# A minibinder on the helical surface of a Pedobacter sigma factor

The surface covered by this binder is built mostly from helices. Leucine, isoleucine, valine, alanine and phenylalanine side chains form a nonpolar patch, with charged residues around it. It belongs to an RNA polymerase sigma-70 factor of the ECF subfamily from Pedobacter, and the sequence used here may represent just one domain.

Target sequence: MATGVRDFKQLYLDFYAALCYFAFNIVGDQDEAEDIVEDVFLKLLHGKQKDTADENIRAYLYTATRNSCLNHIKTTTRAKERQWHYNAELPAEEQAWVNQLIKAEVLREIMIEIDKLPGHTGKIIRMSYFEGMKNEEISEMLGISIQTVKNLKSKGISSLRSCLKPEVFALFMLVYGFKSL

The binder has 65 residues and three helices, of which the third supplies most of the starting interface.

Starting design: PSRLERLYLKAAPFDPEAAEIFKRAALKASPEEREALLEEAEEAVDYVERIQREILGLIARGELQ

A model of the two together, with the target as the first chain:
Amino acid sequence: MATGVRDFKQLYLDFYAALCYFAFNIVGDQDEAEDIVEDVFLKLLHGKQKDTADENIRAYLYTATRNSCLNHIKTTTRAKERQWHYNAELPAEEQAWVNQLIKAEVLREIMIEIDKLPGHTGKIIRMSYFEGMKNEEISEMLGISIQTVKNLKSKGISSLRSCLKPEVFALFMLVYGFKSL
Amino acid sequence: PSRLERLYLKAAPFDPEAAEIFKRAALKASPEEREALLEEAEEAVDYVERIQREILGLIARGELQ
């Protein structure tokens, strides 16, 4: 049925960036994170799609990605000594990855609205709050004045406040907003 | 414990750096700004706790293994 193929493409578009962000925070390497996430989507396409309820697909994707990241760490010598000791306690380990999932989901919801912002405003929000770039770096990259960067950042945050659910915006400010000041 | 202290204790396990920055901002703020900061932090913490319970519930039922 064409519905399964269309649903898969939309799931990939909706979740790929957030899952890569989530995986990167576990494995510490962008290319490895992307490979892990692509493998998760391949397994979804070829395997258990009809055994997973639609309302649970988000949770499935994050859990499958987490498990693939942990398996990847077990097979690499560099990561075993640091990550394994860090994750020795089971309740703290489960809480930690759930917290990383929550941060990734906030990112996903916010990126949908950021991509709707006009001109440079969306890029400036991404560069400042998610890539950690200073206003001077953004100014040089985009060829605009530092004051314009500051103004567009302020306008972008105001726009996000008006179009995001209040709790999503509050979490964005808690996790990302105050750290950039 | 105060409202600020309760929020800090809930936020710190989730993101200790963010919780500390928030605490410092709230202590320096005017009463009106502090009230707005506390309301925003409460919305964020309530949302985090709701999602945590939902996901941990699915894990406990074996639906995410």

All structures here are computational predictions, and each outcome comes from evaluating the modelled interface, with nothing measured. Every mutant is made from the best design so far and compared with it.

## The binder's first loop and the length of helix 3

Q: What happens with D15W + L58I, which changes the binder's first loop and a position late in helix 3?

A: The pair is predicted to impair binding. In the starting design, binder D15 forms salt bridges with target K103 and K179, while binder L58 only grazes target N56 and A59. Tryptophan removes a negative charge from beside those lysines and adds a bulky ring, a plausible cause of the loss. However, the mutant cannot be placed reliably on the target, so its new contacts are unknown. The starting design stays.

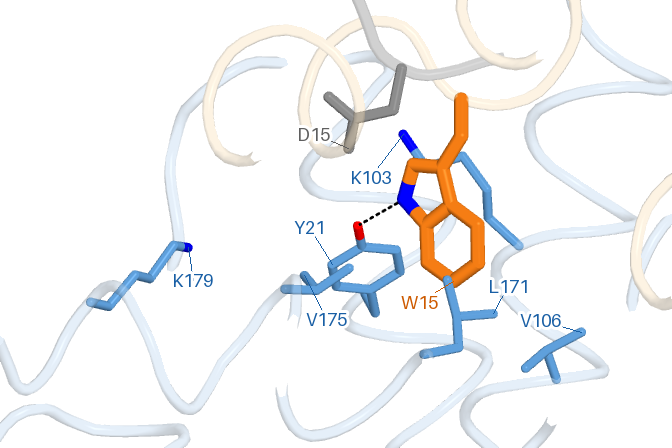
Binder substitution D15W, with the old side chain in gray, the new one in orange, and target residues including K103 and K179 in blue. Dashes in these pictures mark polar contacts in a single prediction; a bond that most other predictions lack is treated as absent in the text.

Q: How does the binder respond to L37M, early in helix 3?

A: A large boost in binding is predicted. Binder L37 rests against target F178, and methionine keeps the same partner, so the contacts alone do not explain the size of the gain. Methionine is longer, unbranched and more flexible, and its sulfur can interact favorably with aromatic rings, so it may fit this phenylalanine better. L37M is carried forward.

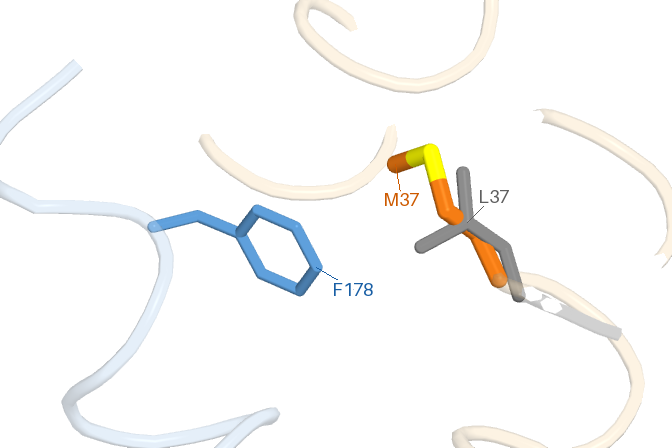
Binder substitution L37M beside target F178.

Q: What follows from A25Q + I51K, which puts polar side chains into binder helices 2 and 3?

A: Together they are predicted to improve binding. Binder position 25 makes only glancing contact with target F178 and L181, before and after. Binder K51 lies against target I102 as isoleucine does, presumably using the hydrocarbon part of its side chain.

Elsewhere, binder I55 gains contact with target I102 and binder L58 with target E55. Binder L64 leaves target A59 and T63, and binder E63 approaches the similarly charged target E94. Neither substitution can be credited alone, and both join M37 in the best design so far.

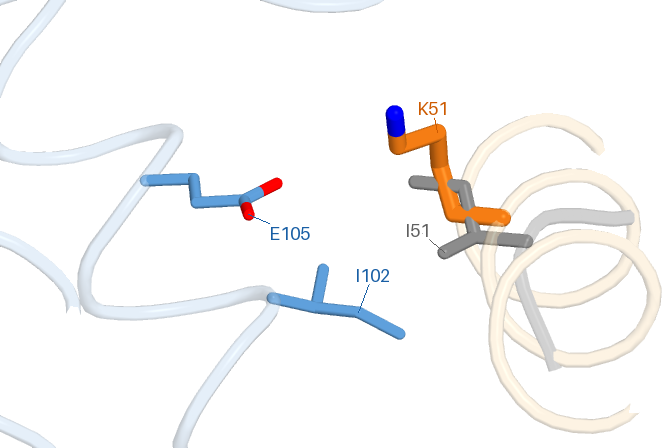
Binder substitution I51K with target I102 and E105.

Q: Where does M37L + R50K, with both substitutions in helix 3, take the design?

A: This mutant is predicted to diminish binding. Binder position 37 still touches target F178, but with the leucine that fares worse in the earlier comparison. Binder R50 has a salt bridge to target E167, whereas the shorter lysine finds no lasting partner despite its equal charge. The return to leucine could account for the loss, so the cost of R50K is uncertain. M37 and R50 remain.

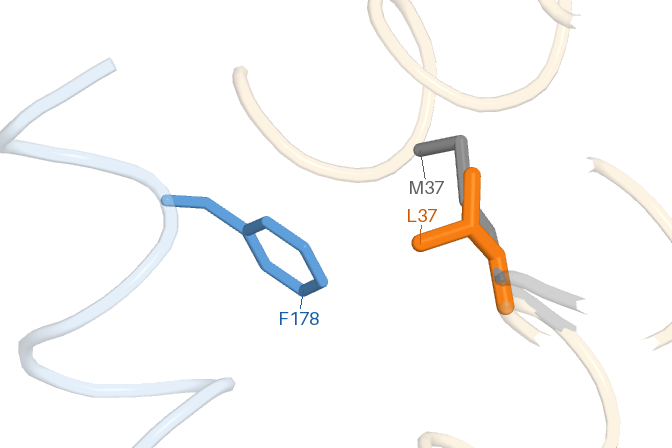
Binder substitution M37L next to target F178.

## The C-terminal half of helix 3

Q: What does L58I do by itself?

A: Predicted binding is essentially unchanged. Binder L58 touches target E55, while isoleucine touches target A59 instead, and binder L56 picks up a contact with target E94. Moving the branch of the side chain seems to trade one peripheral contact for another. This also points toward D15W as the trouble in the first mutant, although the surrounding sequence now differs. L58I is not kept.

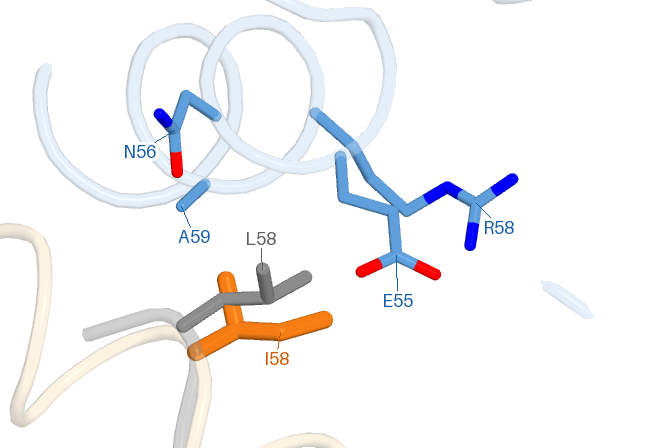
Binder substitution L58I among target E55, N56, R58 and A59.

Q: And R50G + I55Y, which removes one helix 3 side chain and enlarges another?

A: The combination is predicted to leave binding about the same. Glycine gives up the salt bridge to target E167, while tyrosine covers the same target residues as binder I55, namely V98, L101 and I102. Binder Q52 loses target V98, binder L58 loses target E55, and binder E63 moves away from target E94.

The salt bridge looks dispensable in this combination, though a gain at one position could hide a loss at the other. The best design so far retains R50 and I55.

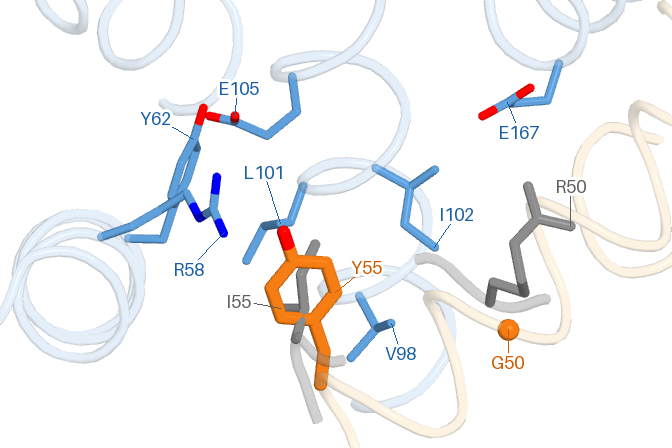
Binder substitutions R50G + I55Y with target residues including V98, L101, I102 and E167.

## Helices 1 and 2 and the middle of helix 3

Q: What comes of F14W + E43W, placing tryptophans in binder helices 1 and 3?

A: They are predicted to impair binding severely. Binder F14 nestles among target N99, I102, K103 and L171. Tryptophan there reaches target V175 but loses I102. At binder position 43, tryptophan keeps target P166 and loses contact with target E167, although it also removes the charge that repels that residue. The larger rings may fit poorly at either site, and this mutant cannot tell us which. Both are set aside.

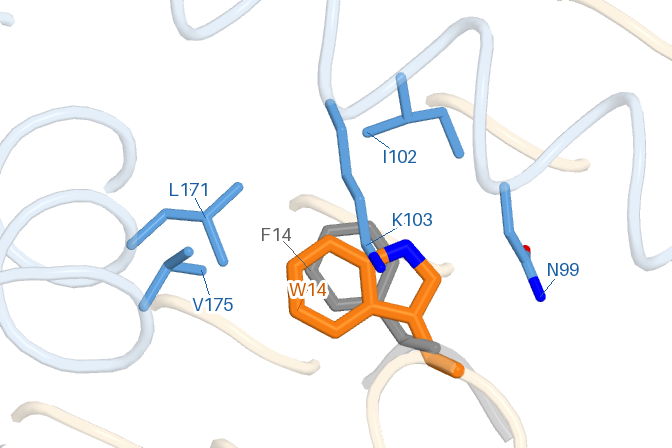
Binder substitution F14W surrounded by target N99, I102, K103, L171 and V175.

Q: How about tyrosines in helices 1 and 2, with F14Y + I21Y?

A: Predicted binding is greatly diminished. Binder Y14 keeps target N99, I102 and K103, adding a backbone hydrogen bond with K103, but loses target L171. Binder Y21 retains target F178 and gives up target K179.

The disturbance spreads. Binder F22 and M37 both lose target F178, and the salt bridge between binder E40 and target R161 breaks, while binder Y47 gains a hydrogen bond to target E109. One reading is that new hydrogen bonds cannot repay disrupted nonpolar packing, though the tyrosines cannot be judged separately. Neither is kept.

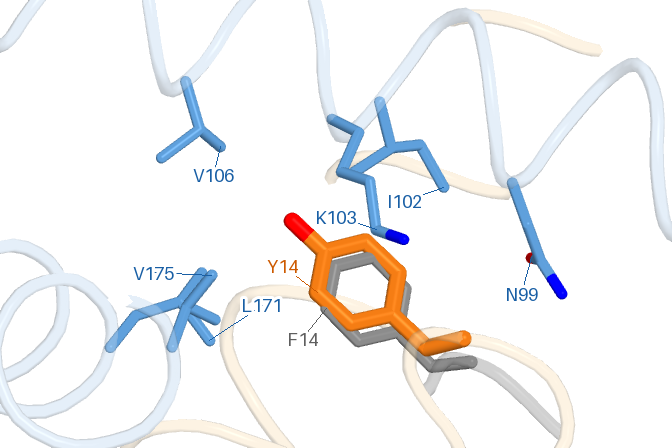
Binder substitution F14Y with target residues including N99, I102, K103 and L171.

Q: What is the effect of A44S, in the middle of helix 3?

A: This added hydroxyl is predicted to impair binding sharply. The methyl group of binder A44 sits against target A170, L171 and L174, and serine loses L174. Farther along, binder I55 loses target L101 and binder L58 loses target E55. The likely problem is burial of a polar group among nonpolar side chains, which cannot replace its hydrogen bonds to water. Alanine stays.

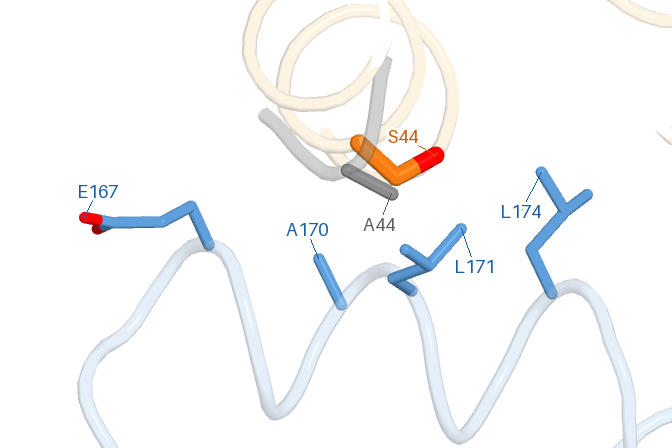
Binder substitution A44S with target E167, A170, L171 and L174.

Q: What if the same position takes a large nonpolar residue, as in A44F?

A: Here too, binding is predicted to diminish greatly. No trustworthy bound arrangement emerges, so we cannot say what replaces alanine's contacts with target A170, L171 and L174. The ring probably needs more room than the existing fit allows. Taken with serine, this suggests that the site favors a side chain both small and nonpolar, and A44 is again retained.

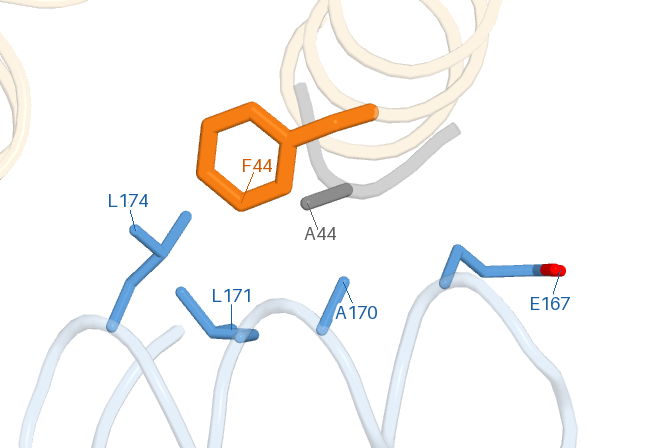
Binder substitution A44F with target E167, A170, L171 and L174.

Q: One position earlier, how does E43T fare?

A: Threonine is predicted to improve binding. Binder E43 lies against target P166 and E167, bringing its negative charge close to that of E167. Threonine stays in touch with E167 and exchanges P166 for target A170. Relief of repulsion with packing preserved is a reasonable explanation. The earlier tryptophan also removes the charge, but loses E167 and comes with F14W, so it is no clean test of that idea. E43T enters the best design so far.

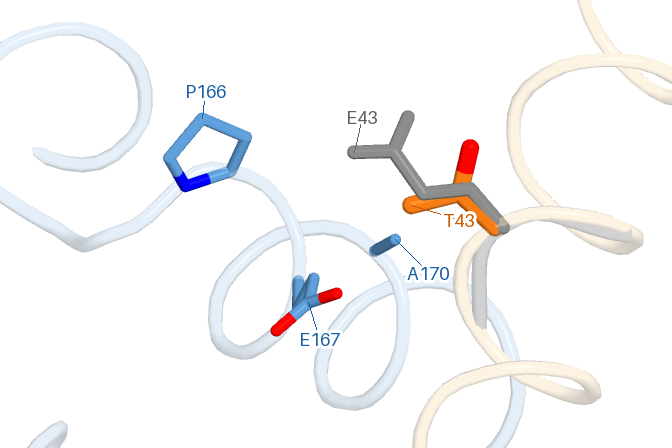
Binder substitution E43T near target P166, E167 and A170.

Q: What results from E40I + A44F, one helical turn apart?

A: The prediction is impaired binding. Binder E40 forms a salt bridge with target R161 and touches target F169, A170 and M173, whereas isoleucine touches A170 and F178. Binder F44 meets the same target residues as alanine, but the binder shifts on the surface. Its Y47 gains target V106, its V48 loses target L171, and its L58 loses target A59. The movement may be the price of housing the ring. The pair is not carried forward.

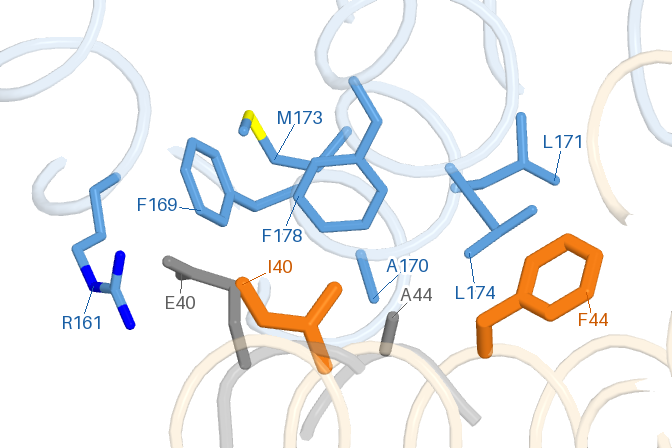
Binder substitutions E40I + A44F with target residues including R161, A170, L171, L174 and F178.

Q: What does E40I do when alanine remains at position 44?

A: Binding is predicted to hold steady. Isoleucine loses the salt bridge to target R161 and the contact with F169, keeps A170 and M173, and adds F178. Binder P13 also loses its backbone hydrogen bond to target N99, and binder L58 loses target A59. New nonpolar packing may offset these losses. The comparison implicates A44F in the preceding result, but with no gain here, E40 stays.

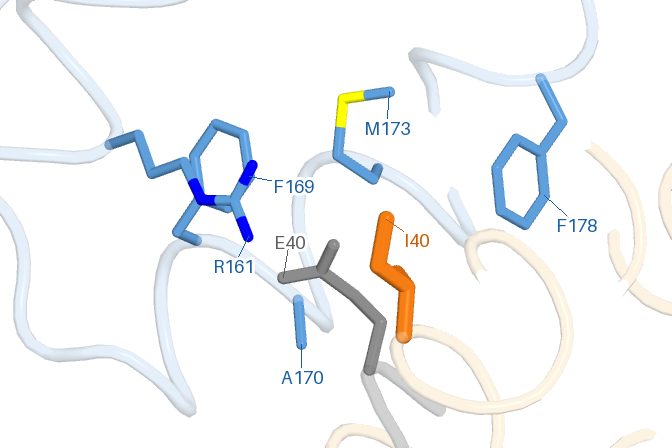
Binder substitution E40I with target R161, F169, A170, M173 and F178.

## The interface near the binder's C terminus

Q: What happens when E63D shortens an acidic side chain at the tip of helix 3?

A: It makes no appreciable difference to predicted binding. Binder E63 sits near the negative charge of target E94, while aspartate has no persistent target contact. Elsewhere, binder E17 gains a salt bridge to target K179 and binder L64 meets target T63. Against that, binder E54 approaches the like charge of target E55, binder P13 loses its hydrogen bond to target N99, and binder I55 loses target I102. These changes may cancel, and E63D is not adopted.

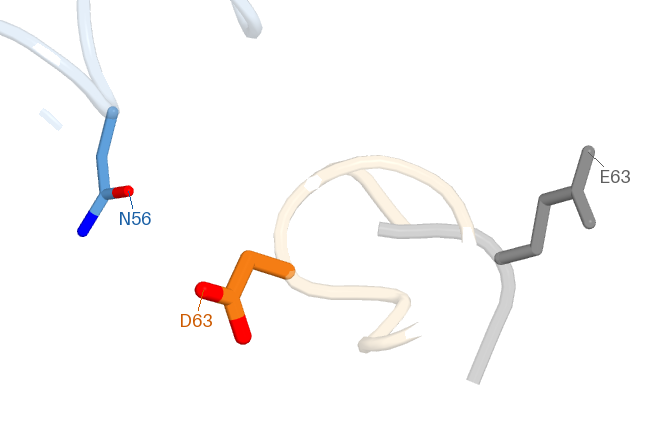
Binder substitution E63D with target N56, the old binder being overlaid on the new pose.

Q: How does L56W, about two turns from that tip, affect the design?

A: Predicted binding stays about level. Binder L56 touches target V98. Tryptophan keeps that contact, extends to target E94 and Q95, and forms a hydrogen bond with Q95, while binder E17 gains a salt bridge to target K179. The added contacts bring no evident benefit, perhaps because these polar partners are already well served by water. Leucine stays.

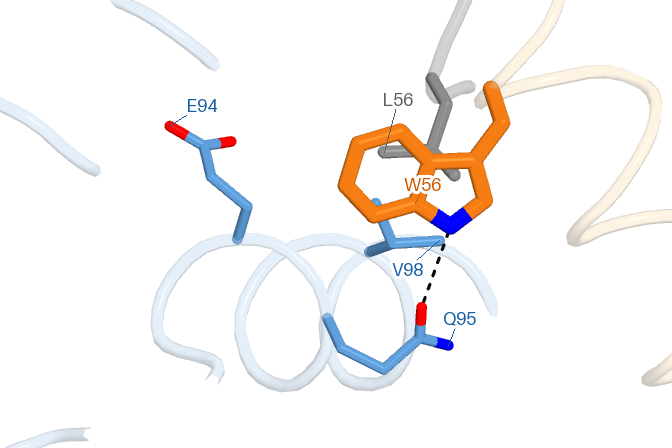
Binder substitution L56W with target E94, Q95 and V98.

## The interface as a whole

The best design overall carries A25Q + L37M + E43T + I51K. It is predicted to bind far better than the starting design, and its interface is modelled with confidence.

Final design: PSRLERLYLKAAPFDPEAAEIFKRQALKASPEEREAMLEEAETAVDYVERKQREILGLIARGELQ

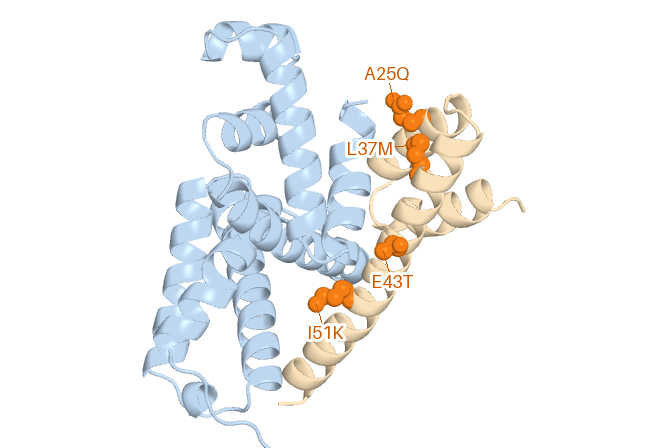
The whole final complex, with the target in pale blue, the binder in pale orange, and side chains that differ from the start as orange spheres.

The predictions favor a closely fitted nonpolar center. Binder position 44 is best served by alanine against target A170, L171 and L174, and position 37 by methionine rather than leucine against target F178. Phenylalanine at binder position 14 spans target I102 and L171. Larger rings there appear only in much poorer mutants, though always alongside another substitution. Binder F22, Y47, V48 and I55 extend this nonpolar face.

Around that center, the predictions favor attention to the target's charges. Neutral threonine suits binder position 43 beside target E167, and aspartate at position 15 appears worth keeping beside target K103. In the final model, binder K51 lies on target I102 and forms a salt bridge with target E105, although it is also near the positive target R58 and its separate contribution is unknown. Binder positions 40, 56, 58 and 63 tolerate the single substitutions tried without gaining from them.

What the predictions disfavor is a hydroxyl or a bulky ring at binder position 44 and, more tentatively, an acid facing target E167 or any change that pulls the binder's nonpolar side chains away from target I102, L171 and F178.